Mutating a minibinder against a Cellvibrio DUF2383 domain-containing protein

The starting design is a helical minibinder of 87 residues that sits, mainly through its third and fourth helices, against a DUF2383 domain-containing protein from Cellvibrio. All structures and outcomes here are computed predictions, untested by experiment.

Target sequence: MFRLLSDTEVALNELLIACRESIDHYQDATELVENPDIADIFLEAAKNKKLFLARLEIAIRDLGDLPSVPDPDKETGEMMLHHLGAALSADYTNEALAQRISAEEHILALINAARTTNPNPSCMHLLNDLSKHSENTIEKLTAHH

Starting binder sequence: STRELKREIREAIRSAGGDPRERYESVRERLRARVARGDRVARRFLVQIERIFERFRRRYRRAGDDDDEEDAYEDLIELLARYLRQD

Backbone model:
């Protein structure tokens, strides 16, 4: 018999998944982008988001839940074909910047949704720190977009 | 150009015979030659095929496949064949 998950547990796990996906995409994009300033922004964003991911996992375990793990086989053959085609694109860097900005905006929306669940003060502090990180990252990405 | 690169990849696969590993290495060799001449598109393509190969291999390894590397070569060459059929 599974216990009912709180709204906070649901919201934090959705945020966790989005953060994991964002880290993976930053790491992939870092290797493909030729502008070293943009590559450094992607690499630093991935590194910092991994630190937030660890804090988020602790917060989820403290609520008595198990952190969600994204399906590692989620990428389909059609997605892989798209990635091969994108590698040939003259606009790759600009598209990657736009996609990363959109992903950070999605993370901000998930943070706001988690705040509305009235989490404990420690979790609220984490959400505020992550929000500042995402806002700063958007600012840096937008400056190159 | 993209058409020139796709043509060269087709030739690399055809010239290597039927073994997926040899086909993959033939494609990598041709791409590396272009990368050495400063071809940025070839570099991005090479990075992507290598990352996709490792993703296939990890998937097979997680599934308990002792032949994970060979199966990954087969899947990657199949994926390249699908990509190249697009006109």
């Amino acid at each position: 018999m599974f216990r009912l998950l709180s709204d906070t547990e649901v919201a934090l796990n959705e945020l966790l998944i989005a953060c994991r996906e964002s880290i993976d995409h930053y790491q992939d994009a870092t290797e493909l982008v030729e502008n070293p300033d943009i590559a450094d922004i992607f690499l630093e964003a991935a590194k910092n988001k991994k630190l937030f991911l660890a804090r988020l996992e602790i917060a989820i375990r403290d609520l008595g839940d198990l952190p969600s793990v994204p399906d590692p086989d989620k990428e389909t053959g059609e997605m892989m074909l798209h990635h091969l085609g994108a590698a040939l694109s003259a606009d790759y860097t600009n598209e990657a910047l736009a996609q990363r900005i959109s992903a950070e905006e999605h993370i901000l929306a998930l943070i706001n949704a988690a705040r509305t669940t009235n989490p404990n003060p420690s979790c609220m502090h984490l959400l505020n720190d992550l929000s500042k990180h995402s806002e700063n990252t958007i600012e840096k990405l937008t400056a190159h977009h | 150009s993209t058409r020139e690169l796709k043509r060269e990849i087709r030739e690399a696969i055809r010239s290597a015979g039927g073994d997926p590993r040899e086909r993959y290495e033939s494609v990598r060799e041709r791409l590396r030659a272009r990368v050495a001449r400063g071809d940025r598109v070839a570099r991005r393509f090479l990075v992507q095929i290598e990352r996709i190969f490792e993703r296939f291999r990890r998937r097979y390894r997680r599934a308990g496949d002792d032949d994970d590397e060979e199966d990954a070569y087969e899947d990657l060459i199949e994926l390249l064949a699908r990509y190249l059929r697009q006109d």

The binder's Phe45, Ile52, Phe56, Leu79 and Tyr83 cover a hydrophobic stretch formed by target Met80, Leu81, Leu84 and Leu88. Binder Val47 and Gln48 rest on target Leu32, while surrounding arginines pair with acidic target side chains. Below, residues belong to the binder unless marked as the target's.

Problem 1. What happens on mutating Phe45 to Val, Arg62 to Phe and Arg82 to Met?

Solution. The combination is predicted to be neutral, so the starting design stays. Val45 keeps target Leu88 and trades target Leu84 for Ala87. The replaced arginines give up salt bridges to target Asp73 and Glu78, suggesting that these pairs are dispensable here.

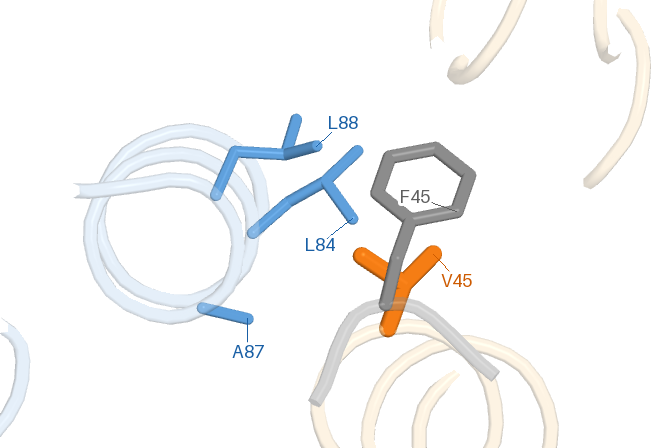
Phe45 to Val beside target Leu84, Ala87 and Leu88, with the old side chain gray, the new one orange and target residues blue. Throughout, dashed lines are the polar contacts of just the one model drawn; the description keeps to bonds found in a majority of the models.

Problem 2. How do Leu79 to Phe, Arg82 to Gln and Tyr83 to Arg fare?

Solution. Predicted affinity is about unchanged, and the mutations are not kept. Phe79 still lies against target Met80 and Leu81, Gln82 against target Leu81, and Arg83 against target Leu84. Much the same surface stays covered, which may explain the tie.

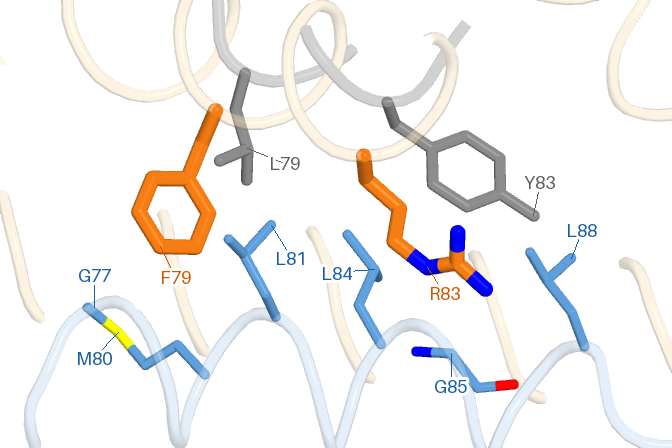
Leu79 to Phe and Tyr83 to Arg near target Met80, Leu81, Leu84 and Leu88.

Problem 3. What about Phe45 to Val with Leu79 to Tyr?

Solution. Predicted affinity falls. Both original residues touch target Leu84, and the variant has no reliable placement from which to read new contacts. Since Val45 and Phe79 each appear in neutral designs, burying the tyrosine hydroxyl may be costly, though it is not tested alone.

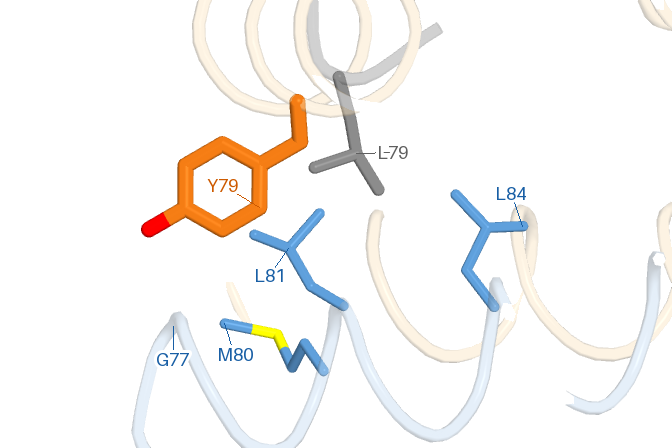
Leu79 to Tyr near target Gly77, Met80, Leu81 and Leu84.

Problem 4. What follows from Leu80 to Phe and Arg82 to Phe?

Solution. The pair is predicted to destabilize the complex greatly. Originally Leu80 only grazes target Leu84, and Arg82 pairs with target Glu78; the new arrangement is uncertain. Other replacements of Arg82 are tolerated, so crowding by the ring at position 80 is a plausible cause.

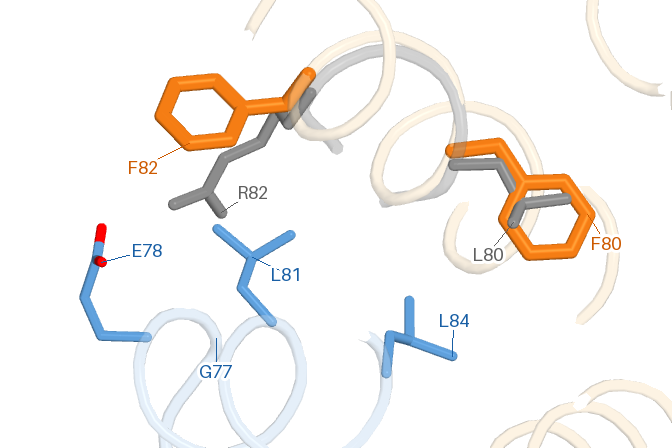
Leu80 to Phe and Arg82 to Phe, overlaid on the earlier pose, near target Glu78, Leu81 and Leu84.

Problem 5. How does a design with Arg43 to Glu and Gln48 to Thr compare?

Solution. It comes out level in the prediction and is set aside. Glu43 loses the hydrogen bonds to the backbone of target Glu31 and Leu32, which therefore seem optional. Thr48 keeps target His83 and exchanges target Leu32 for Ala87.

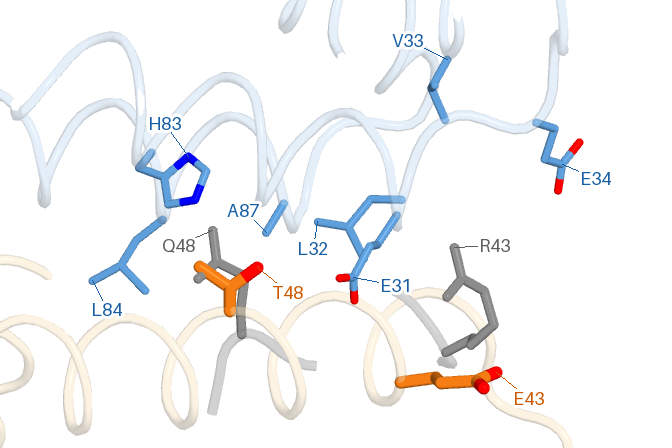
Arg43 to Glu and Gln48 to Thr near target Glu31, Leu32, His83 and Ala87.

Problem 6. What do Arg51 to Lys and Arg82 to Tyr do?

Solution. They are expected to leave affinity much as it is. Lys51 preserves the positive charge and the salt bridge to target Asp28, adding one to target Glu31. Tyr82 stays on target Leu81 but forfeits the bridge to target Glu78.

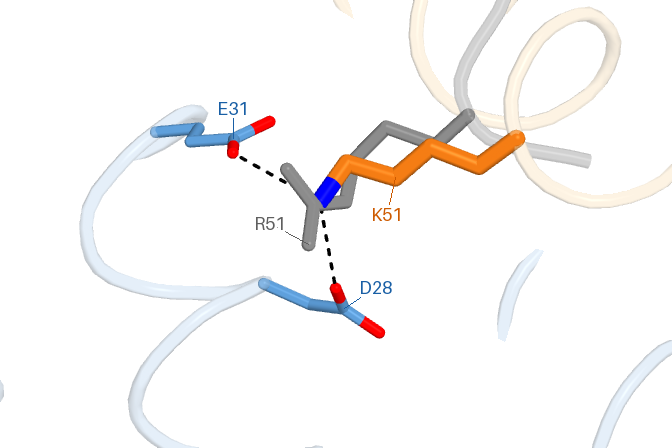
Arg51 to Lys near target Asp28 and Glu31.

Problem 7. What is the effect of Leu5 to Val, Gln48 to Asn and Leu79 to Phe?

Solution. The set is predicted to be deleterious. Beforehand, Leu5 brushes target Leu88, Gln48 meets target Leu32 and His83, and Leu79 covers the hydrophobic stretch. The variant cannot be placed with confidence, but with Phe79 tolerated earlier, suspicion falls on the shortened side chains.

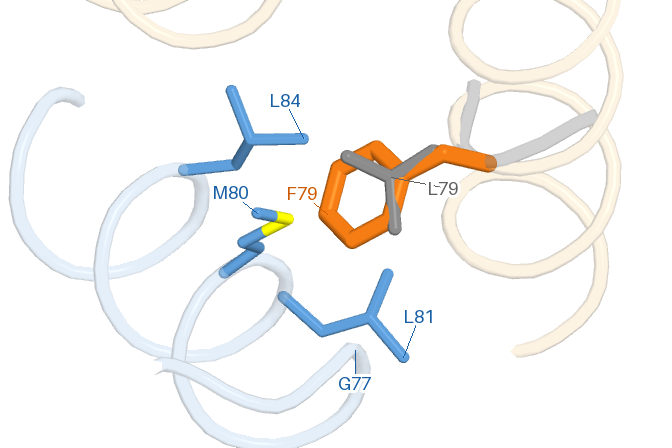
Leu79 to Phe, overlaid on the earlier pose, near target Met80, Leu81 and Leu84.

Problem 8. How do Arg44 to Leu, Gln48 to Thr and Arg62 to Phe work together?

Solution. This design comes out behind in the prediction, with its position unresolved. Arg44 normally pairs with target Glu34 and hydrogen bonds to the backbone of target Ala87 and Ser89. Leucine can do neither, a likely explanation because the other mutations both occur in neutral designs.

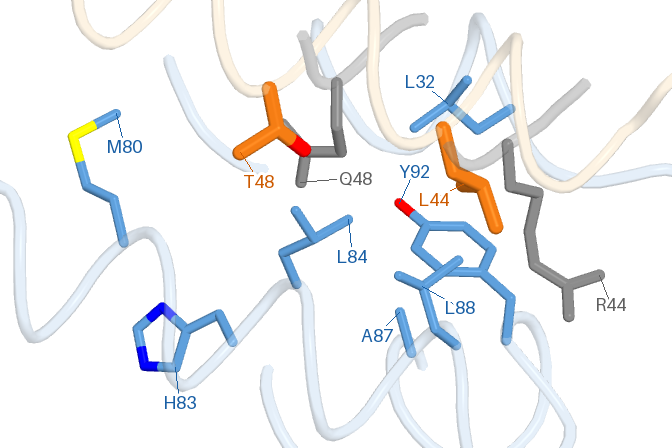
Arg44 to Leu and Gln48 to Thr near target Leu32, His83, Ala87 and Tyr92.

Problem 9. What happens with Arg40 to Glu and Leu79 to Lys?

Solution. They are expected to reduce affinity, so the starting design remains the best design so far. No dependable complex emerges. In the old arrangement, Glu40 would face the like charge of target Glu34, and Lys79 would bring a charge among target Met80, Leu81 and Leu84. Either could be responsible.

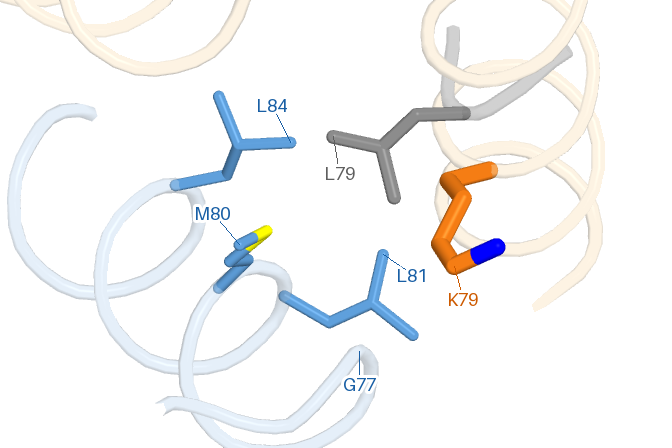
Leu79 to Lys near target Met80, Leu81 and Leu84.

Problem 10. What comes of Leu5 to Ile, Ile49 to Val, Ile52 to Met and Tyr83 to Val?

Solution. Predicted affinity rises sharply, and all four mutations are carried forward in the best design so far. Val83 touches target Leu81 and Leu84, leaving target Leu88, against which Ile5 and Lys6 now settle. Met52 keeps target Met80, and position 49 remains marginal. Removing the bulky tyrosine may let the helices seat better, but no mutation can be credited alone.

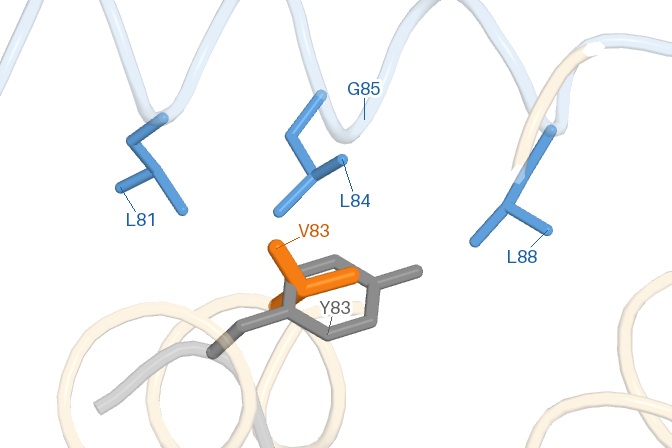
Tyr83 to Val near target Leu81, Leu84, Gly85 and Leu88.

Problem 11. On this background, what do Phe45 to Arg and Arg59 to Glu do?

Solution. Predicted affinity falls steeply, and the new contacts cannot be trusted. Phe45 covers target Leu84 and Leu88, while Arg59 bridges to target Asp73. A charge on the leucines and an acid facing an acid are both plausible mismatches.

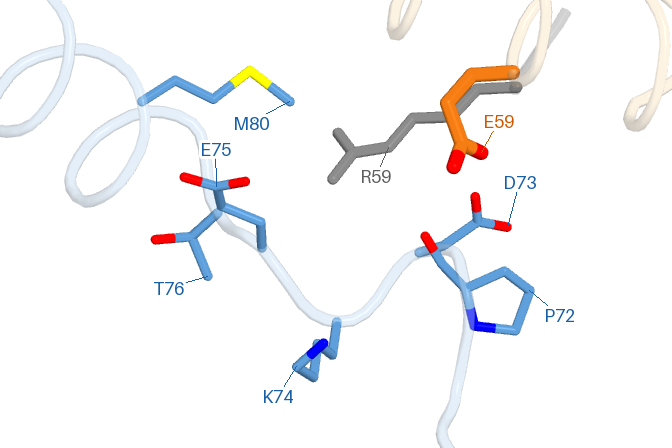
Arg59 to Glu, overlaid on the earlier pose, near target Pro72, Asp73 and Glu75.

Problem 12. How does Arg40 to Val with Arg44 to Leu fare?

Solution. The pair is predicted to be strongly deleterious. Both arginines contact target Glu34, and Arg44 also lies against target Leu32 and Tyr92. The variant finds no convincing fit, perhaps because leucine offers packing without arginine's hydrogen bonds to the target backbone.

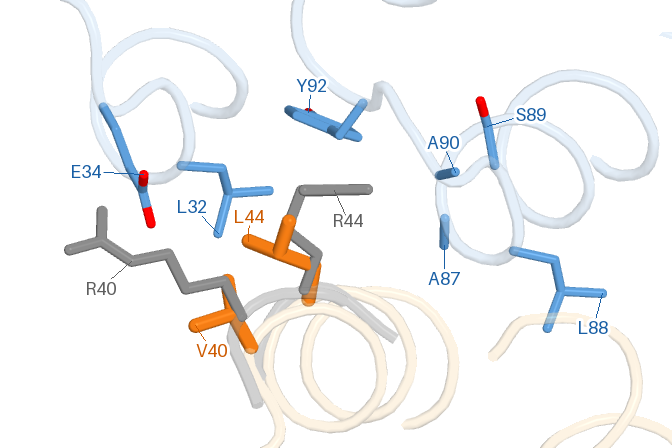
Arg40 to Val and Arg44 to Leu near target Leu32, Glu34, Ser89 and Tyr92.

Problem 13. What about Arg44 to Ala and Leu80 to Ala?

Solution. The design comes out far behind in the prediction, its placement in doubt. Alanine lacks both the reach and the polar tip that Arg44 uses on the target. Leu80 hardly meets target Leu84, though trimming it could loosen the binder's own fold.

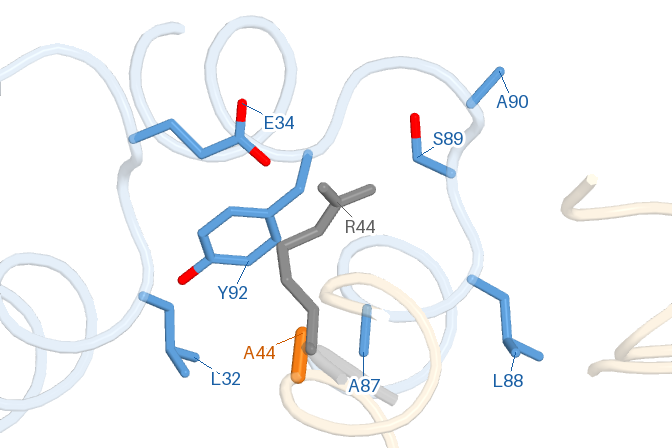
Arg44 to Ala near target Glu34, Ala87, Ser89 and Tyr92.

Problem 14. What results from Val41 to Leu, Phe45 to Trp and Val47 to Asn?

Solution. These mutations are expected to reduce affinity greatly. Val41 and Phe45 already touch target Leu88, so larger residues may crowd it, while Asn47 would set a polar amide against target Leu32. Without a reliable structure, these remain guesses.

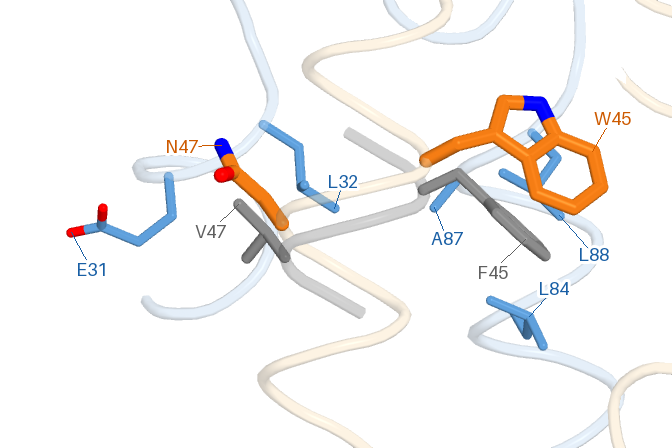
Phe45 to Trp and Val47 to Asn near target Leu32, Leu84 and Leu88.

Problem 15. How do Arg62 to Leu and Leu79 to Asn affect the design?

Solution. They are predicted to destabilize the complex severely. Asn79 retains target Leu81 but loses target Met80 and Leu84. Leu62 makes no lasting contact, and target Asp73 loses its salt bridges from positions 59 and 62. Losing Arg62 is tolerated in the first problem, which points tentatively to the smaller, polar residue at 79.

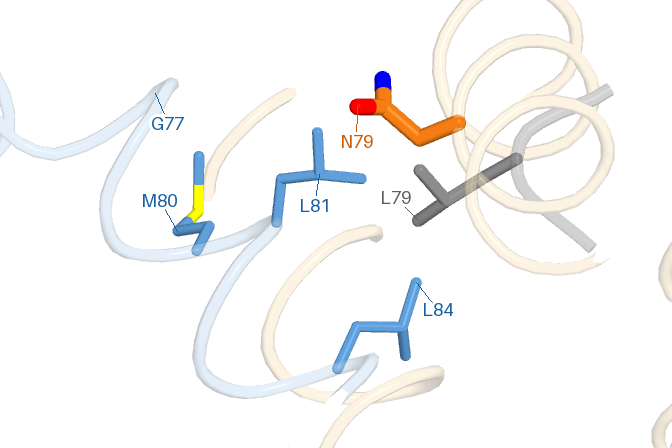
Leu79 to Asn near target Met80, Leu81 and Leu84.

Problem 16. What happens with Val47 to Ile and Gln48 to Met?

Solution. The pair is expected to enhance affinity, and both join the best design so far. Ile47 stays on target Leu32. Where Gln48 touches target Leu32 and Ala87, Met48 also reaches target Asp28, His83 and Leu84. A flexible, nonpolar chain probably fills this space better than an amide, although Ile47 may contribute.

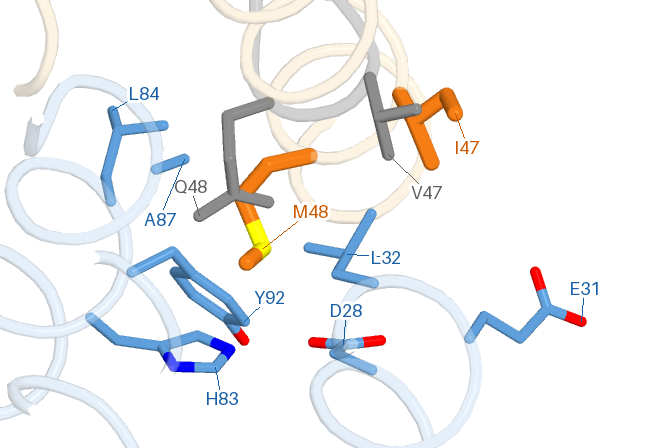
Val47 to Ile and Gln48 to Met near target Asp28, Leu32, His83, Leu84 and Ala87.

Problem 17. What follows from Ile5 to Leu, Val49 to Ile and Val83 to Ala?

Solution. The set is predicted to be beneficial and is kept. Positions 5 and 49 regain their starting residues with similar contacts, so their earlier mutations appear unnecessary. Ala83 holds target Leu84 but releases target Leu81 and Gly85. The contacts do not explain the gain.

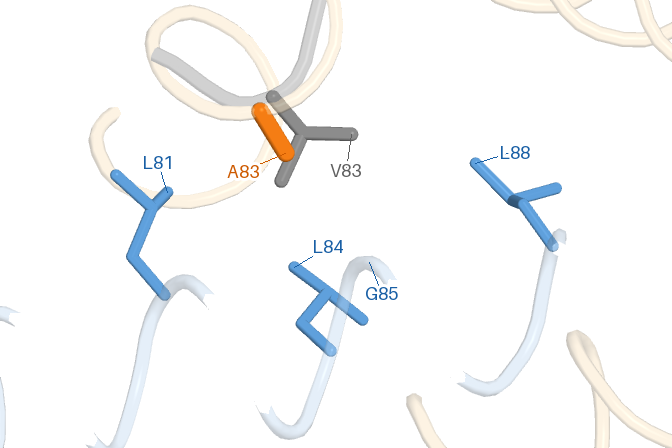
Val83 to Ala near target Leu81, Leu84 and Gly85.

This design is the best overall, far ahead of the start in the prediction and with a confidently modelled interface. Its net mutations are Val47 to Ile, Gln48 to Met, Ile52 to Met and Tyr83 to Ala.

Final binder sequence: STRELKREIREAIRSAGGDPRERYESVRERLRARVARGDRVARRFLIMIERMFERFRRRYRRAGDDDDEEDAYEDLIELLARALRQD

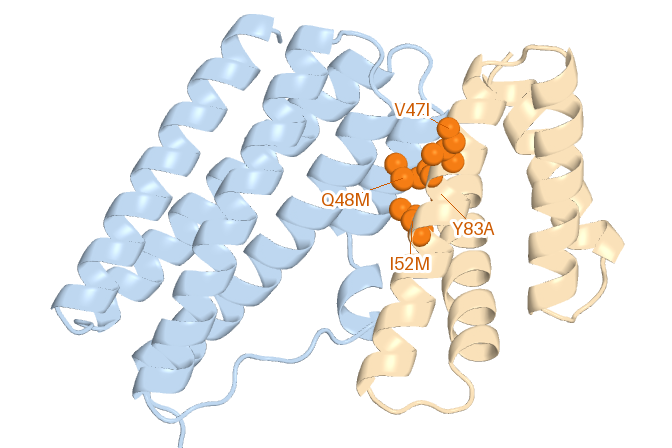
The final complex, with the target pale blue, the binder pale orange and side chains that differ from the start as orange spheres.

Against this target, the predictions favor a nonpolar center: Ile47 and Met48 on target Leu32, Met48 and Met52 on target His83, and Phe45, Phe56 and Leu79 along the stretch from target Met80 to Leu88. They also favor designs with a small residue at 83, facing target Leu84. Around this center, the favored design keeps Arg44 bonded to the backbone of target Ala87 and Ser89, and positive charges at 40, 51, 55 and 59 facing target acids. The arginines at 43, 62 and 82 seem replaceable, at least in the starting design.

Because mutations come in groups, individual warnings are inferences. The predictions favor keeping Arg44 and Leu80, and avoiding polar residues at 47 and 79, charge or extra bulk at 45, and acidic residues at 40 and 59.